# A nanobody against 4,5-dioxygenase, swap by swap

This site on 4,5-dioxygenase poses a mixed chemical problem. Its strands and loops set hydrophobic side chains beside acidic and basic ones, so a binder must cover nonpolar surface without leaving buried polar groups unpaired.

Target sequence: MNTNTDIAGFHAHIYFDTASREAAARVREGLGAKFDVRLGRWHEQPVGPHPKSMYQVAFLPHQFGEVVPWLMVNREGLDILVHPETGDDVKDHTDNSLWLGEKLPLNIEFLQRLKTI

Starting nanobody: AVQLQASGGGFVQPGGSLRLSCAASGFSIRLLIMNWFRQAPGKEREFVSEIRYRGGTTYYADSVKGRFTISRDNSKNTVYLQMNSLRAEDTATYYCAKRFKFLPDEGPLYYWGQGTQVTVSS

Backbone model:
């Protein structure tokens, strides 16, 4: 079977709410201190396909084996989506996704509308 | 290691040319949007050029249109910036970058390479 294994990077989305925002801040501080990752803005309101507050973390493929295990043991109960960049946003948020904690209901319809662009 | 390695900078007289290269290792640029930026001393990093993977569409800052050409060679995993008709104001450290896909209401995130110095002096 021929498959596309070109992965340009990864995103992690750290989901939180009012009660867990301080945990999300500690995780964000830890990520920035330990890894050469790219930290996005705090989104206090849902944005794009994401159903609740979050921030994103962008990192390169070689960092996966350091960043993801650190999140597994240091997420403080936060739910986290990890997905690759493959050029297919819908698949990256569905078939190609990895969830730490509870899988949240993403707005896949939003991503399907962008696929035509 | 994983990196974007920019090279080809140097000293050149006004009106001269340089070709910058940016080789990516540890990840493929084939499906990526790749950029050149530059930063002169005491100034903010500024956009120079962008190349998309689909259709090879290119974009340029107004200050460099007609003089600079961005290109890519996916087989060598490399992006180029051909700089012609160089001027003193083009003096800067030049950086290549991978643009990550971004969310609405958030600007793009970039993975930056090491810079290469371009000095244009009369």

All structures and outcomes here are computed predictions, plausible but untested by experiment. Numbering runs sequentially along each chain and follows no antibody scheme. Each mutant is made from, and compared with, the parent sequence, meaning the best design so far.

## CDR3 against the target's strands

With asparagine in place of Phe100, in the binder's third binding loop (CDR3), predicted association is strongly disfavored relative to the parent sequence. The phenyl ring lies against target Ala58, Phe59 and Leu60, a patch that a small polar amide probably covers poorly. The mutant cannot be placed reliably, so its contacts are unknown. Phe100 stays.

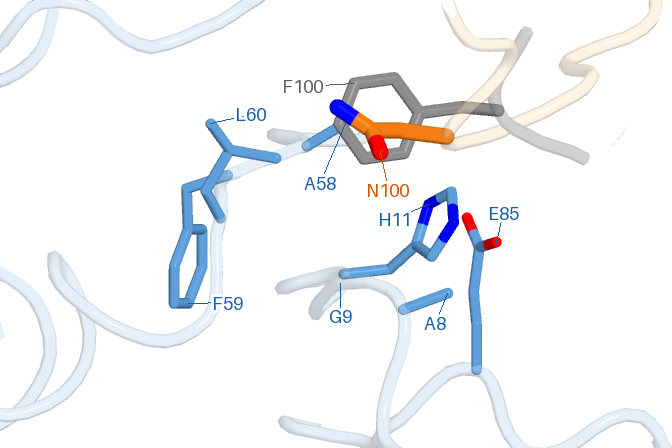
Asparagine (orange) in place of binder Phe100 (gray), overlaid on the parent's pose, with target residues including Ala58, Phe59 and Leu60 in blue. In every panel, a dashed line is a polar contact in that particular model; the text goes by what most predictions agree on, which may be fewer bonds.

The mutant with glutamine in place of Leu109 gains a great deal of predicted affinity. Leucine touches target Arg38, Leu39, Gly40 and Gln56, whereas glutamine keeps Arg38 and hydrogen-bonds to the Leu39 backbone. Pairing that backbone group plausibly helps, though other contacts shift too. Binder Lys98 and Lys101 release target Glu85, the Lys101 backbone bonds to target His11, and binder Arg54 reaches the backbone of target Gly87. This mutant becomes the parent sequence.

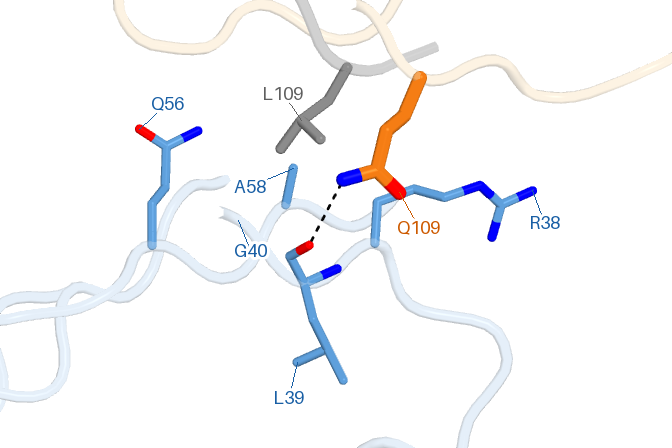
Glutamine in place of binder Leu109, beside target Arg38, Leu39, Gly40 and Gln56.

## CDR1 and the middle of CDR3

The computed effect of proline in place of Leu31, in CDR1, is neutral. The position keeps target Thr86 and trades Asp6 for Ala8. Binder Phe27 and Val2 also pick up contacts, without evident net benefit, and the swap is not kept.

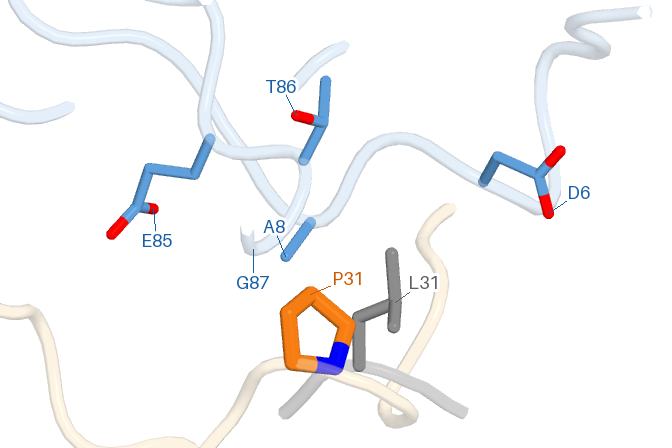
Proline in place of binder Leu31, near target Asp6, Ala8 and Thr86.

Given asparagine in place of Lys101 and tryptophan in place of Phe102, the model expects greatly diminished binding. Asparagine keeps the backbone hydrogen bond to target His11 but loses the one to Gln56 and the salt bridge to Asp89. Binder Arg54 also lets go of target Gly87. Tryptophan meets the same target residues as phenylalanine: Arg38, Leu39, Gly40, Gln56 and Ala58. Lost charge pairing or the bulkier ring could be responsible, and neither swap is kept.

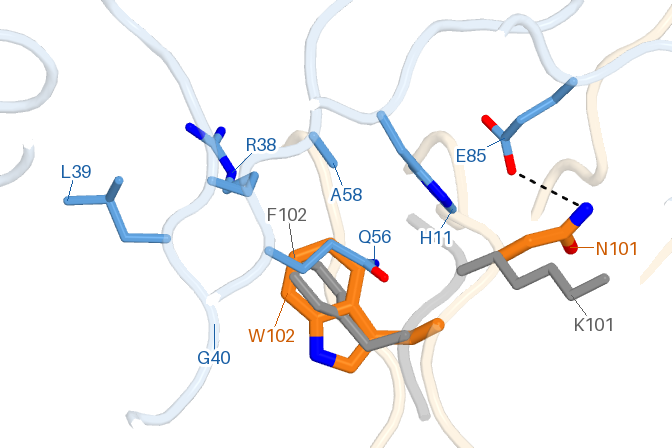
Asparagine and tryptophan in place of binder Lys101 and Phe102, with target His11, Arg38, Gln56 and Ala58.

For the binder carrying alanine in place of Leu32, modelled association is on par with the parent sequence. The shorter side chain scarcely reaches target Ala8, which leucine rests against. New contacts may compensate, including binder Phe27 with target Pro61 and a salt bridge from binder Lys98 to target Glu85. The parent sequence is unchanged.

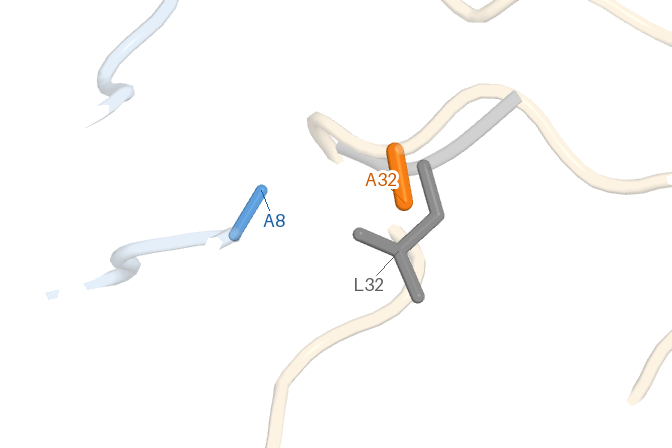
Alanine in place of binder Leu32, next to target Ala8.

The mutant with leucine in place of Phe100 loses much of its predicted affinity. Leucine still meets target Arg38 and Ala58 but misses Phe59 and Leu60. Together with the asparagine result, this suggests that hydrophobicity alone is insufficient and that the patch needs the ring's breadth. Phe100 stays.

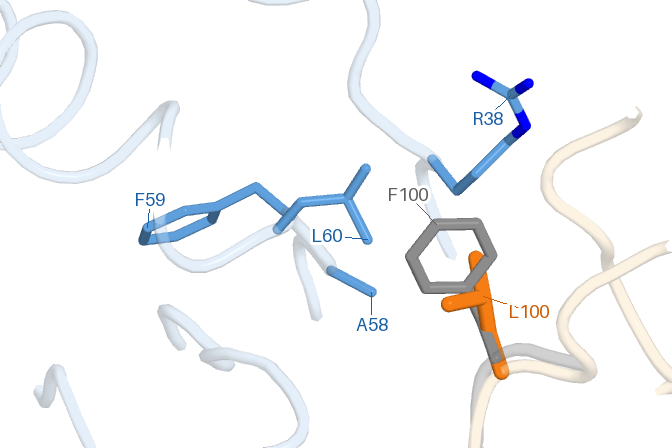
Leucine in place of binder Phe100, with target Arg38, Ala58, Phe59 and Leu60.

## CDR2 and the length of CDR3

The predicted effect of lysine in place of Tyr53 and aspartate in place of Tyr111 is a reduction in binding. Either residue at 53 only grazes target Gly87. Asp111 gives up the tyrosine's contact with target Leu60 for a salt bridge to Arg38, while binder Gln109 loses its own Arg38 contact. An exposed ion pair may not repay lost nonpolar cover, but the swaps are not tested separately. Both are dropped.

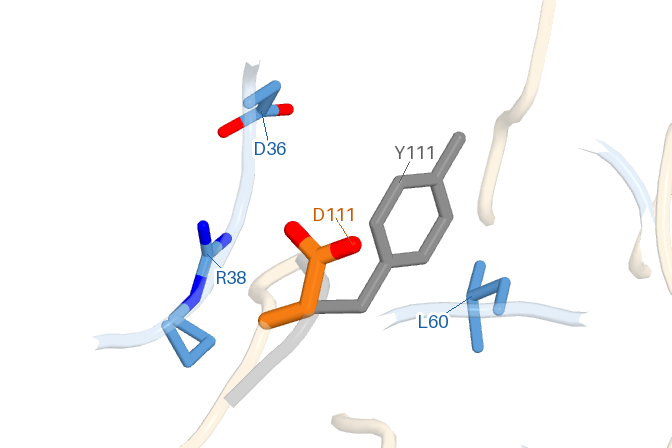
Aspartate in place of binder Tyr111, near target Asp36, Arg38 and Leu60.

Given proline in place of Gly107, the model expects improved binding. Neither residue makes lasting contact with the target, so contacts do not explain the gain. Proline restricts the backbone where glycine leaves it flexible, and may hold CDR3 nearer its bound shape. Pro107 joins Gln109 in the parent sequence.

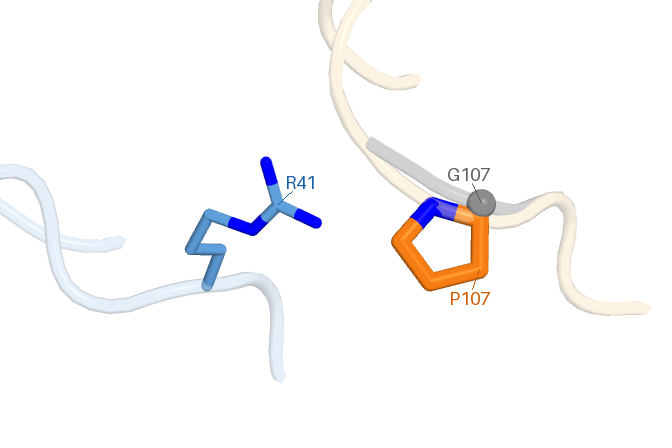
Proline in place of binder Gly107, with target Arg41.

With tyrosine in place of Arg54 and threonine in place of Lys101, computed association is disfavored relative to the parent sequence. Position 54 goes from brushing target Gly87 to no persistent contact. Threonine keeps the backbone bonds to target His11 and Gln56 and adds a hydrogen bond to Glu85, but the Asp89 salt bridge disappears. Both mutants lacking Lys101 share that loss, which implicates the charge, although each carries a second swap. The parent sequence stands.

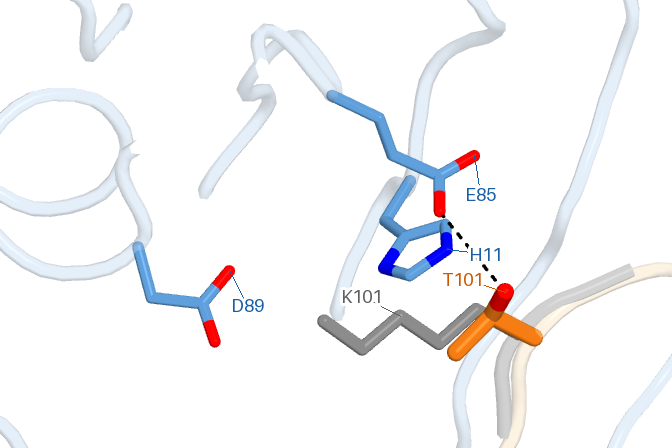
Threonine in place of binder Lys101, among target His11, Glu85 and Asp89.

The mutant with glycine in place of Asp105 keeps its predicted affinity. The salt bridge to target Arg41 goes, but the backbone hydrogen bond to that residue survives. The carboxylate seems dispensable, though new CDR1 contacts with target Asp6 and Ala8 may offset its loss. Asp105 remains.

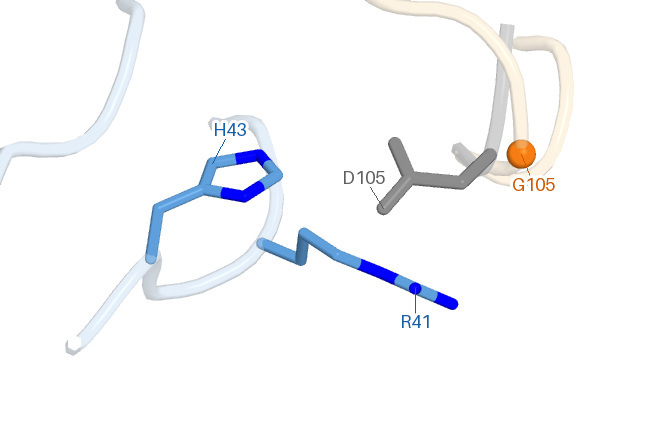
Glycine in place of binder Asp105, beside target Arg41 and His43.

The modelled effect of tyrosine in place of Phe102 and glutamate in place of Asp105 is a large reduction in binding. No trustworthy bound arrangement emerges, so there are no new contacts to read. Since position 105 tolerates glycine, suspicion falls on the added hydroxyl, which may fit poorly against target Arg38 to Gly40. The longer glutamate cannot be excluded, and both swaps are dropped.

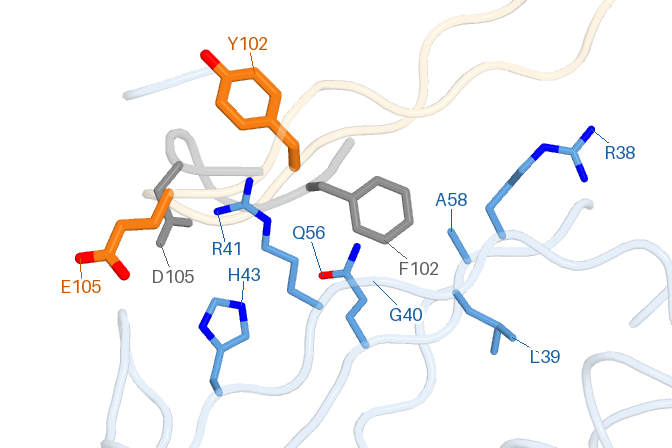
Tyrosine and glutamate in place of binder Phe102 and Asp105, with target Arg38, Gly40, Arg41 and Gln56.

Given asparagine in place of Leu103 and tryptophan in place of Asp105, the model expects diminished binding. Leucine lies against target His43 and Val47, whereas asparagine only hydrogen-bonds to His43. Tryptophan takes over leucine's partners and keeps the backbone bond to target Arg41, without the salt bridge. The replacement packing may be a poorer fit than the original. Neither swap is kept.

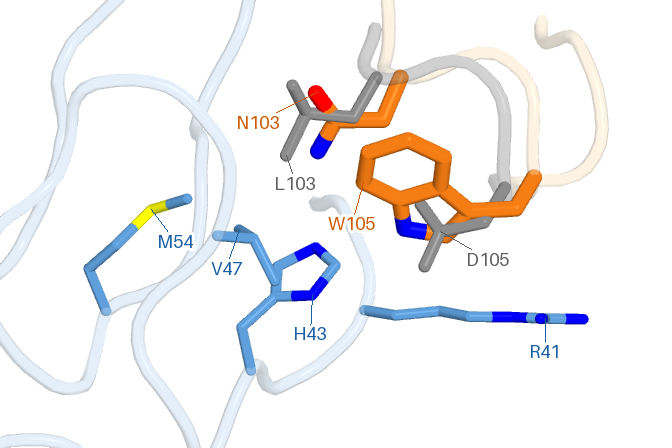
Asparagine and tryptophan in place of binder Leu103 and Asp105, near target Arg41, His43 and Val47.

## CDR1 and the ends of CDR3

For the binder carrying isoleucine in place of Leu32 and glycine in place of Tyr110, predicted association is strongly disfavored. Position 32 leaves target Ala8 and just skims Leu60, while binder Arg30 loses its salt bridge to target Asp6 and binder Val2 leaves target His62. Glycine preserves the backbone bond to target Arg38. Isoleucine's branching may displace CDR1, or glycine may loosen CDR3. The parent sequence stands.

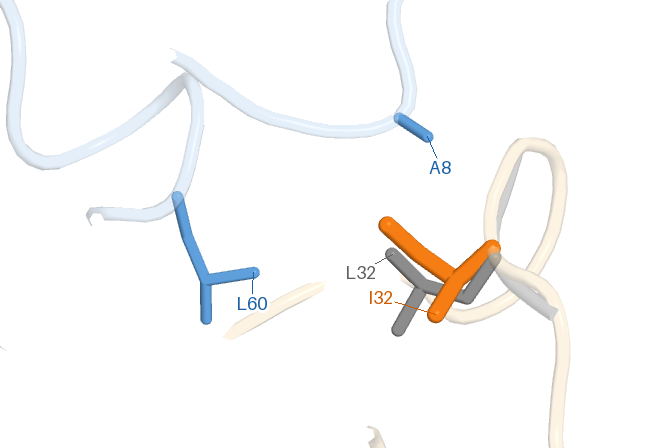
Isoleucine in place of binder Leu32, with the parent overlaid on the mutant's pose, near target Ala8 and Leu60.

The mutant with proline in place of Leu31 and alanine in place of Leu32 gains predicted affinity. Pro31 keeps leucine's target partners, Asp6 and Thr86, and adds Ile7, Ala8 and Glu85, while Ala32 largely withdraws from Ala8. Binder Phe27 settles against target Ala8 and Pro61, and binder Val2 against target Leu60. Each swap alone is neutral in the earlier parent lacking Pro107, so they may cooperate, with the smaller neighbor letting proline sit closer. Both are carried forward.

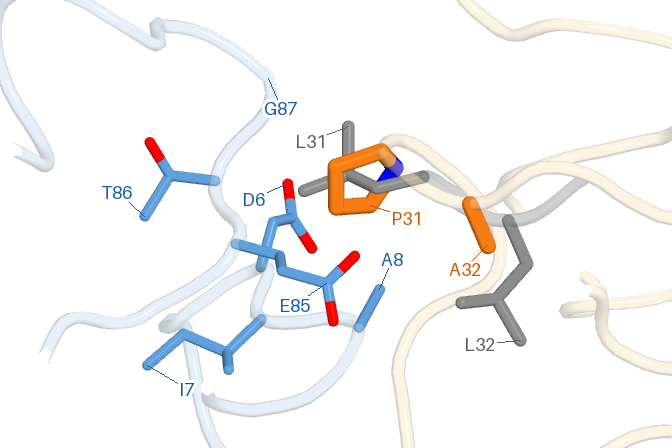
Proline and alanine in place of binder Leu31 and Leu32, with target Asp6, Ile7, Ala8, Glu85 and Thr86.

The computed effect of arginine in place of Lys98 and leucine in place of Gln109 is a large reduction in binding. Arginine keeps target Ala8, leaves Leu60 and forms a salt bridge with Glu85. Leucine touches target Arg38 but cannot supply glutamine's hydrogen bond to the Leu39 backbone. This agrees with the earlier single swap at 109, although arginine may contribute. Both are dropped.

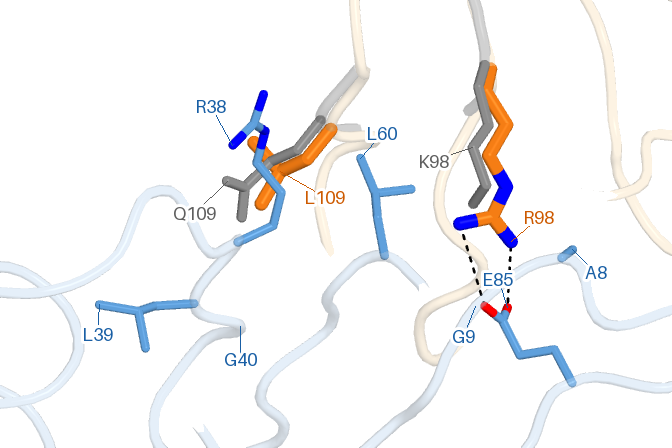
Arginine and leucine in place of binder Lys98 and Gln109, with target Ala8, Arg38, Leu39, Leu60 and Glu85.

Given tyrosine in place of Phe27 and arginine in place of Tyr53, the model expects diminished binding. Position 27 still meets target Ala8 and Pro61, and position 53 still meets target Gly87. Only the contact between binder Pro31 and target Glu85 is lost, which explains little. Neither swap is kept.

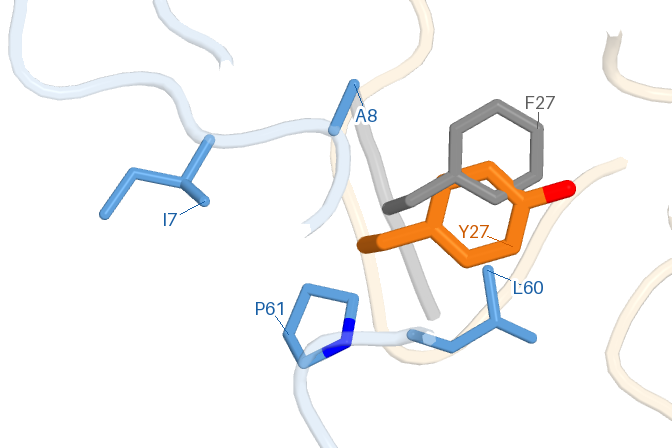
Tyrosine in place of binder Phe27, near target Ile7, Ala8, Leu60 and Pro61.

## The whole interface

The best design carries Pro31, Ala32, Pro107 and Gln109. Its interface is modelled with confidence, and its predicted binding is far better than that of the starting nanobody.

Best sequence: AVQLQASGGGFVQPGGSLRLSCAASGFSIRPAIMNWFRQAPGKEREFVSEIRYRGGTTYYADSVKGRFTISRDNSKNTVYLQMNSLRAEDTATYYCAKRFKFLPDEPPQYYWGQGTQVTVSS

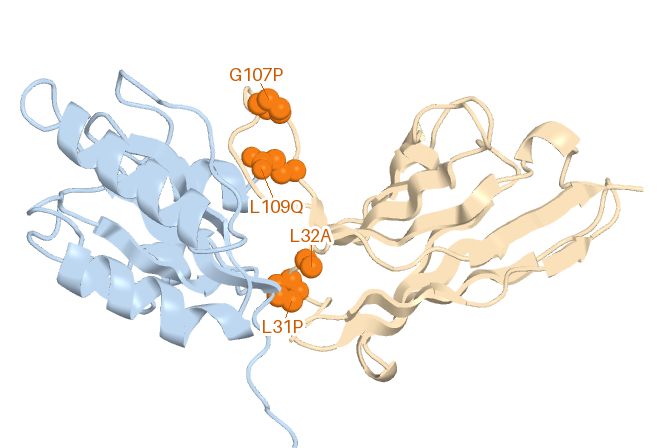
The whole complex, with the target pale blue, the binder pale orange and the side chains that differ from the start as orange spheres.

The predictions favor an interface carried mainly by CDR3. The clearest preferences are phenylalanine at binder position 100, spanning target Ala58 to Leu60, and glutamine at 109, bonding to the target's Leu39 backbone. They also favor proline at 107, probably for loop shape, and proline at 31 paired with a small residue at 32.

Less directly, the paired swaps support a positive side chain at 101 facing target Asp89, an unmodified phenyl ring at 102, and nonpolar cover from 103 and 111 over target Val47 and Leu60, respectively. Position 105 can shed its side chain at little predicted cost.

The predictions argue against shrinking Phe100 or putting leucine at 109 and, more tentatively, against enlarging Phe102, neutralizing Lys101 or reducing Tyr110 to glycine. An added salt bridge is no assurance of better predicted binding at this site.